# Designing a minibinder for an Rrf2 family transcriptional regulator

The binder covers a largely helical surface of an Rrf2 family transcriptional regulator from Balneolaceae, where aromatic and aliphatic side chains lie among charged ones. The starting design is a helical minibinder of 64 residues.

Target sequence: MFLNQTSHYALRAMTGLVISETDEPVGSKRLAEVTSVPSHYLSKIMRKMVKAGYVESRKGHGGGFTLKVAPDKIRIIDVLNASGFDLEDQPCVFGFDSCGDDNPCALHPVWKQLKTCFTDWSHNTTLEDIRRESSKLEDVKRWVKE

Starting binder: SLLEKFLKALNSKGIDLLLIMFAKYVGKEILEKAESKEEAKLILYGVMNMFGDVSFEEFEKIIN

A model of the two together, with the target as the first chain:
């Protein structure tokens, strides 16, 4: 799996935070419910996002998480890096452990194409783009009806 | 199109929004240039496996 569990949960957590769209902190229980991220993982992930400077954590009544940086300034690659994901050092998704430029498999050209595409997407897509796309869920449902 | 069929199947299964967003990006950047349906299937199979572990058999059920 290209996105390991930690990196995938990090993207879901930050998506949930930006989609909750409020001036008030989002509590950890609510964030876990919205994202379906296990509470143990959520705590770990949010500590990483705080350390990276993207999230502020507040304790006490009315506490929780807020974005410290505007959503249009946080790219998908920024969240991945903060979670410890190394985009360049990922194995082939087609299941070959030794697949790479030095020992390419038959599917390596497809993998290389996808990895490049994901890299471009992650550098050009922000949390604001995710929030905007989430508001278009009804448009996706219209595609299903047709 | 294969992309539209894929997106429809994902939506009916309770969608990972990020998977949908990336699949649309792949559709624009790569799938339009695919020379065969088989190549397009491999590309979309790869997209699914970037977000989770899916066998080709499971993928085939989704798009068929």
């Amino acid at each position: 799996m290209f996105l390991n569990q930690t990196s995938h949960y990090a993207l879901r957590a930050m998506t949930g935070l930006v989609i909750s769209e409020t001036d008030e902190p989002v509590g950890s229980k609510r964030l876990a419910e919205v994202t379906s991220v296990p509470s143990h993982y959520l705590s770990k992930i949010m500590r990483k996002m705080v350390k990276a400077g993207y999230v502020e954590s507040r304790k006490g009544h009315g506490g929780g998480f807020t974005l410290k940086v505007a959503p249009d300034k946080i790219r998908i690659i920024d969240v991945l890096n903060a979670s410890g994901f190394d985009l360049e050092d990922q194995p082939c998704v087609f299941g070959f452990d030794s697949c790479g430029d030095d020992n390419p498999c038959a599917l390596h050209p497809v993998w290389k194409q996808l990895k490049t595409c994901f890299t471009d997407w992650s550098h050009n897509t922000t949390l604001e783009d995710i929030r905007r796309e989430s508001s278009k869920l009804e448009d996706v449902k219209r595609w299903v009806k047709e | 199109s294969l992309l539209e069929k894929f997106l429809k199947a994902l939506n009916s299964k309770g969608i990972d929004l990020l998977l949908i967003m990336f699949a649309k990006y792949v559709g624009k950047e790569i799938l339009e240039k695919a020379e065969s349906k088989e190549e397009a299937k491999l590309i979309l199979y790869g997209v699914m496996n970037m977000f989770g572990d899916v066998s080709f058999e499971e993928f085939e059920k989704i798009i068929n």

All structures and outcomes here are computed, so each verdict comes from a prediction rather than an experiment. Each candidate is made from the running best, initially the starting binder. Residues belong to the binder unless labelled as the target's.

1. Problem: N11, in helix 1, has no steady target contact. What is the predicted effect of N11K on binding? Solution: Neutral, so the running best stands. The lysine only grazes target L137, probably too lightly to matter here.

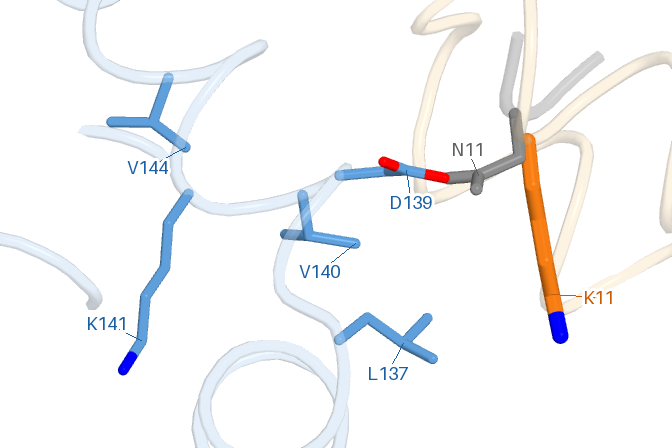
N11K near target L137 and D139, with the old side chain gray, the new one orange and target residues blue. These views use one predicted model apiece and draw its polar contacts as dashes; a bond that most other predictions lack is treated as absent in the text.

2. Problem: L18, in helix 2, rests on target L11 and I130, while loop residue G52 grazes target M1. Would L18F with G52E make the modelled complex more or less stable? Solution: About equally stable, and neither is kept. F18 meets target L11, R12 and W121, E52 still grazes target M1, and D16 gains a salt bridge to target R12. These gains may merely offset losing target I130.

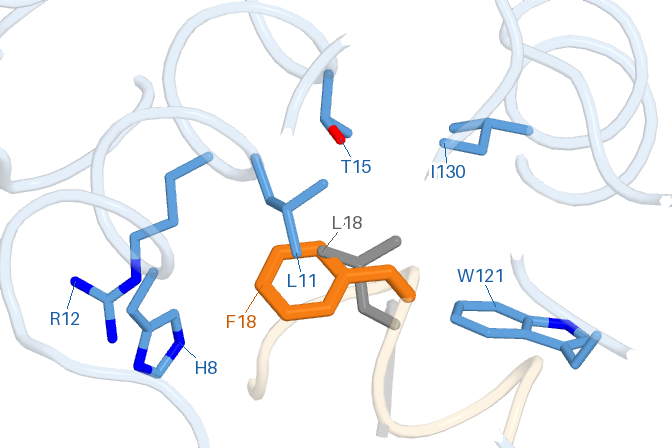
L18F among target L11, R12, W121 and I130.

3. Problem: L18T puts a smaller, polar residue in place of that same leucine. Is this candidate predicted to bind more tightly or more loosely than the running best? Solution: Neither, and leucine stays. T18 keeps target L11 but loses target I130, while L17 and F51 pick up contacts. Position 18 appears tolerant.

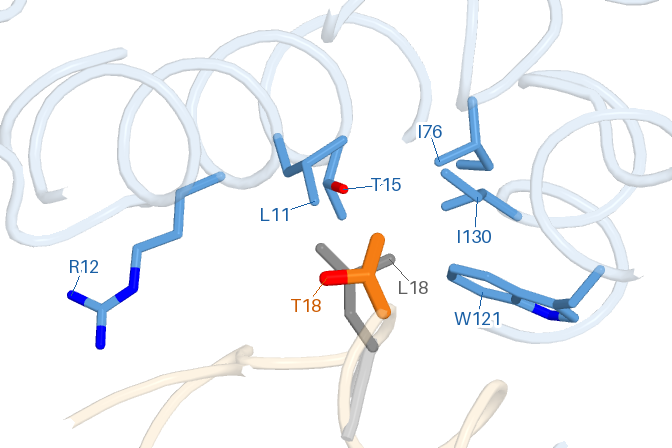
L18T near target L11, T15 and I130.

4. Problem: E4, in helix 1, makes no lasting target contact. What is the expected effect of E4V on binding? Solution: Neutral, and the edit is dropped. Valine does not engage the target either, which probably explains the result, although M21 loses contact with target D129.

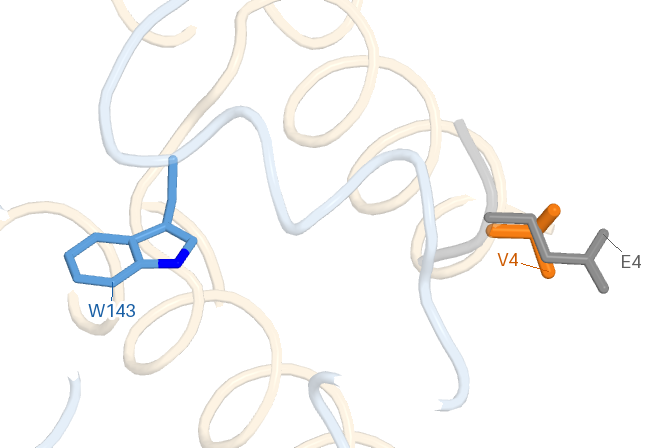
E4V shown with target W143.

5. Problem: I30, in helix 2, lies against target Q113, L114 and C117, and G46, in helix 3, brushes target V93, F94 and L114. Would I30N with G46L make the modelled complex more or less stable? Solution: Less stable, so both are discarded. N30 holds only a hydrogen bond to target Q113, while L46 reaches target V110 and L114. Lost hydrophobic contact at 30 or crowding at 46 could be responsible.

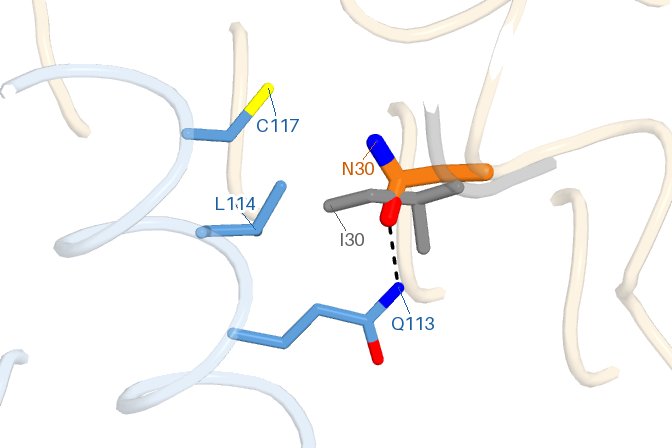
I30N beside target Q113, L114 and C117.

6. Problem: L18 contacts target L11 and I130, while N49, in helix 3, skims target M1, F2 and V93. Is binding predicted to be tighter or looser with L18H and N49R? Solution: Tighter, and this becomes the running best. H18 keeps target L11, and R49 leans on target V93 and hydrogen-bonds to its backbone. D16 trades its hydrogen bond to target H8 for a salt bridge to target R12. Arginine's reach may help, but neither edit is tested alone.

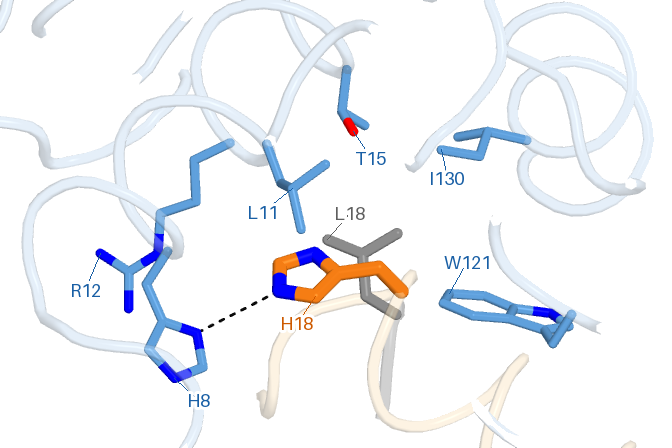
L18H among target H8, L11, R12 and I130.

7. Problem: Loop residue G14 has no steady contact, R49 bonds to target V93, and F51, in helix 3, sits against target L3, H8 and F118. What is the predicted effect of G14F, R49Y and F51Y on binding? Solution: Negative, and none is kept. F14 finds no partner, and Y49 touches target V93 and F94 without the hydrogen bond. Y51 loses target F118, and M50 loses target W111. Any of these losses could contribute.

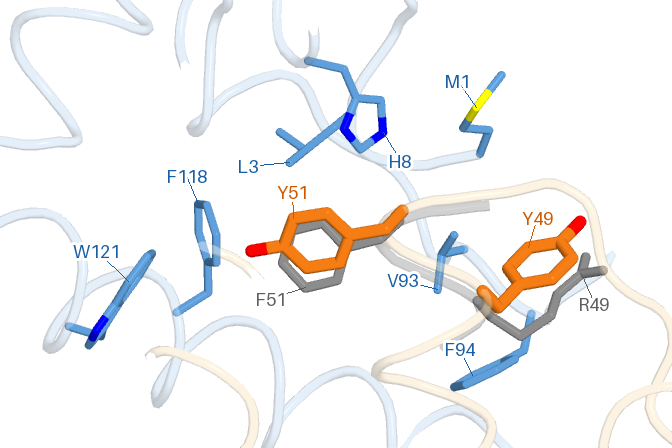
F51Y and R49Y with target L3, H8, V93, F94 and F118.

8. Problem: In the running best, N11 now brushes target D139. Would N11K make this modelled complex more or less stable? Solution: More stable, and the edit is carried forward. K11 only grazes target L137 and D139, and F51 loses target L3, so the contacts do not explain the gain. The same edit is neutral in candidate 1, suggesting that context matters.

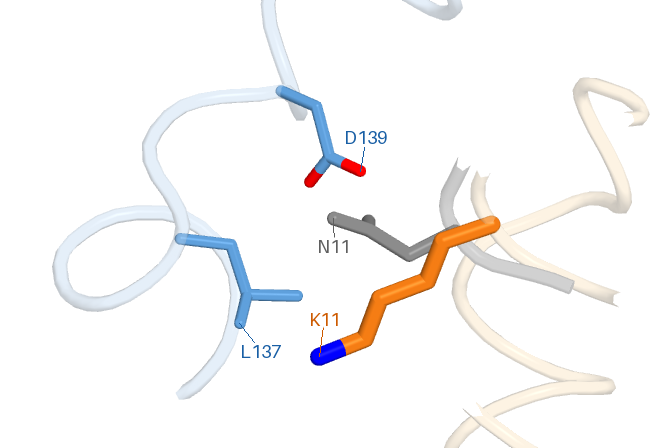
N11K beside target L137 and D139.

9. Problem: In helix 2, L17 contacts target E133, S134 and W143, I20 has no steady partner, and M21 meets target D129, I130 and E133. Is binding predicted to be tighter or looser with L17I, I20Y and M21N? Solution: Tighter, giving a new running best. I17 adds target I130 and a backbone hydrogen bond with target R142. Y20 lies on target E133 and L137, N21 hydrogen-bonds to target W121 and E133, and H18 bonds to target T15. Broader packing and well-paired polar groups probably help, though the credit cannot be divided.

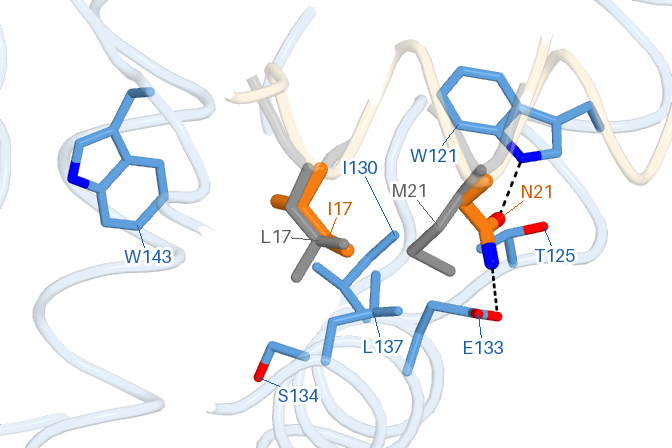
L17I and M21N among target W121, I130, E133 and W143.

10. Problem: Y20 covers target E133 and L137, Y45 in helix 3 rests on target F94, and G52 skims target M1. What is the computed effect of Y20N, Y45I and G52L on binding? Solution: Negative, so the running best stands. N20 hydrogen-bonds to target E133 but loses the ring's packing, a plausible cause. I45 and L52 keep the same partners, while M50 shifts from target L114 to target V93.

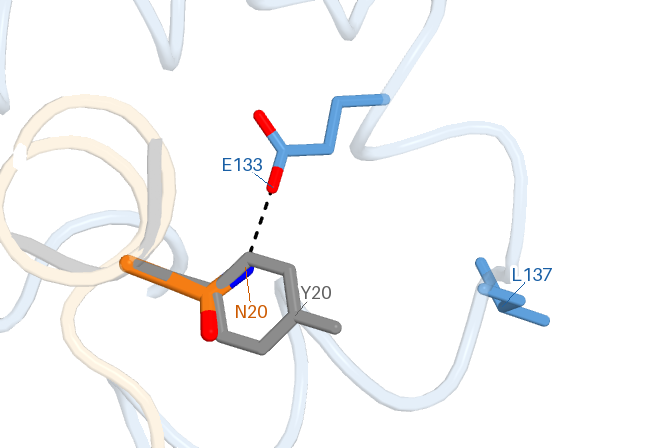
Y20N beside target E133 and L137.

11. Problem: S12, in helix 1, has no steady contact, and G52 lightly touches target M1. Would S12E with G52E make the modelled complex more or less stable? Solution: About equally stable, and neither is kept. R49 gains a backbone hydrogen bond with target F2, but neither glutamate finds a new partner, which may explain the tie.

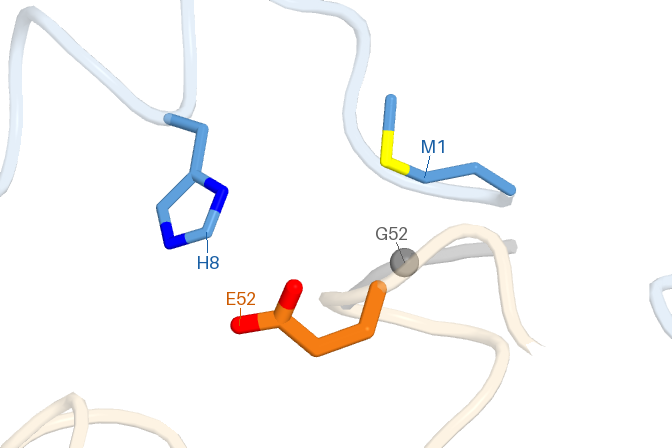
G52E near target M1 and H8.

12. Problem: I17 nestles against target I130, E133, S134 and W143, and Y20 against target E133 and L137. Is binding predicted to be tighter or looser with I17T and Y20H? Solution: Looser, and both are dropped. T17 retains only target I130 and S134, losing the backbone bond too, and H20 swaps packing for a hydrogen bond to target E133. These smaller residues probably cover the patch less well.

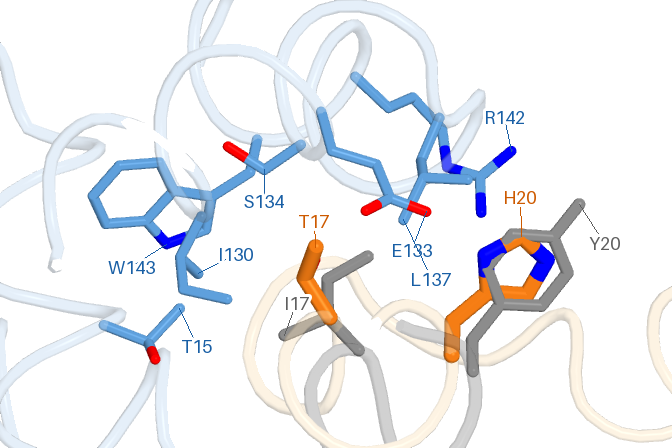
I17T and Y20H with target I130, E133, L137 and W143.

13. Problem: I43, in helix 3, grazes target V110 and L114, F51 contacts target L3, H8, F118 and W121, and loop residue D53 brushes target M1. What is the predicted effect of I43A, F51Y and D53N on binding? Solution: Negative, and none is kept. A43 retains the light contacts, N53 has none, and Y51 keeps only target H8. Its hydroxyl may suit this largely hydrophobic site poorly, though F51Y is not isolated.

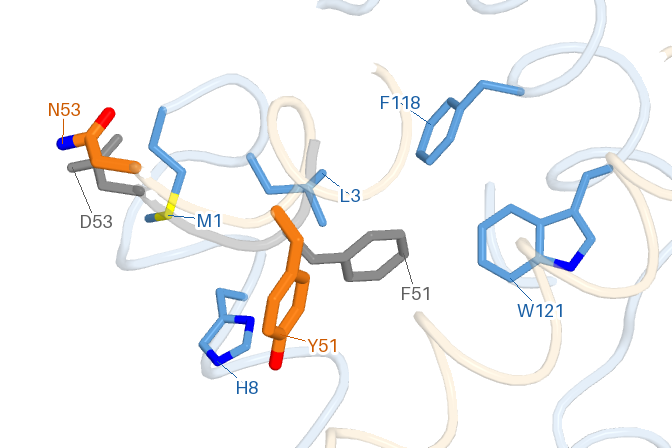
F51Y and D53N near target M1, L3, H8, F118 and W121.

14. Problem: I17G removes the side chain lying against target I130, E133, S134 and W143. Would the modelled complex be more or less stable? Solution: Less stable, so isoleucine stays. Glycine merely skims target I130 and S134, and the backbone bond to target R142 disappears. This single edit suggests that hydrophobic bulk anchors the start of helix 2.

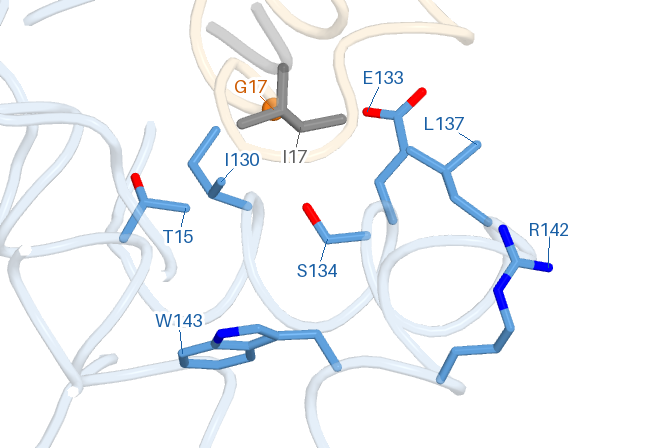
I17G among target I130, S134, R142 and W143.

15. Problem: G14 now brushes target K141 and V144, while Y20 rests on target E133 and L137. Is binding predicted to be tighter or looser with G14A and Y20H? Solution: Far looser, and both are discarded. A14 grazes target L137, H20 has no steady contact, and I15 gains contacts with target R12, T15 and T35. The pose appears to shift, perhaps because the loop needs glycine's flexibility, although losing tyrosine may also contribute.

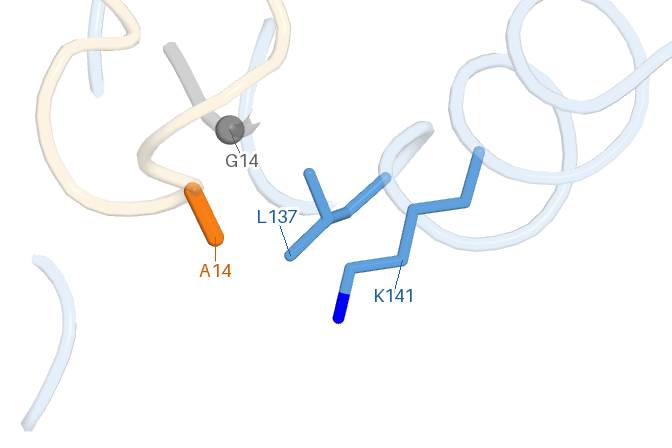
G14A near target L137 and K141, with the old binder laid onto the new pose.

16. Problem: K11 now lies against target L137, and loop residue I15 makes backbone hydrogen bonds with target K141 and W143. What is the expected effect of K11R and I15T on binding? Solution: Neutral, and neither is kept. Arginine preserves the contact with target L137, while threonine only grazes target K141, R142 and W143. The contacts do not explain why losing the backbone bonds costs so little.

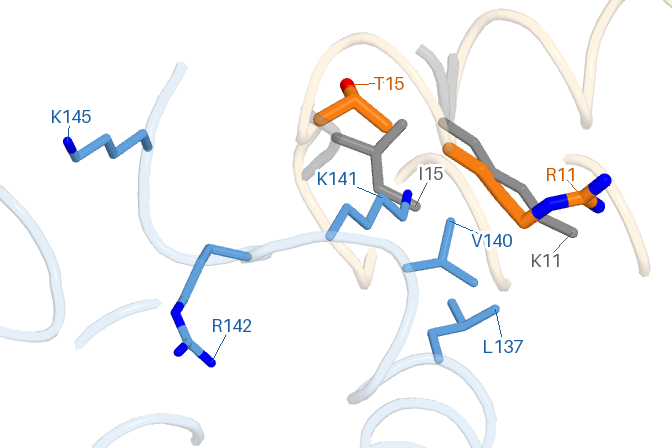
I15T and K11R near target L137, K141 and R142.

The best design overall is candidate 9, carrying N11K, L17I, L18H, I20Y, M21N and N49R. It is predicted to bind far better than the starting binder, and its interface is modelled with confidence.

Final binder: SLLEKFLKALKSKGIDIHLYNFAKYVGKEILEKAESKEEAKLILYGVMRMFGDVSFEEFEKIIN

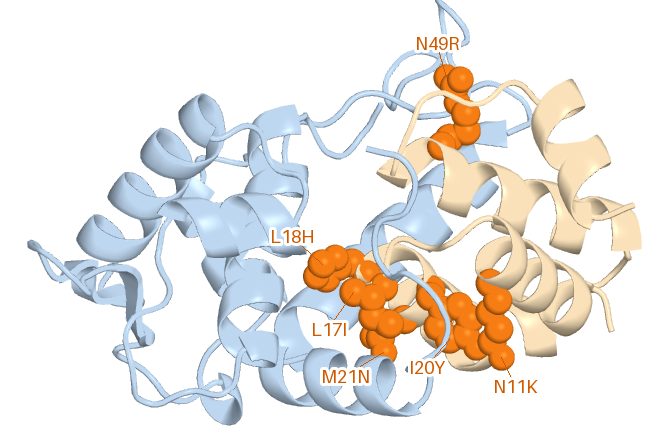
The final complex, with the target pale blue, the binder pale orange and side chains that differ from the start as orange spheres.

The predictions favor a hydrophobic center, with F22, Y25, V26, M50 and F51 covering target L3, L114, C117, F118 and W121. Beside it they favor a branched hydrophobic residue at 17 and tyrosine at 20, over target I130, E133, L137 and W143. Polar residues fit where they have partners: D16 with target H8, H18 with target T15, N21 with target W121 and E133, K24 with target E133, and R49 with the backbone of target V93. Lysine at 11 helps in one setting but not another, and position 18 accepts varied side chains.

The predictions most directly disfavor removing the side chain at 17. With less certainty, because these edits come in groups, they also argue against smaller polar residues at 17 or 20, tyrosine at 51, replacing G14, and pairing asparagine at 30 with leucine at 46.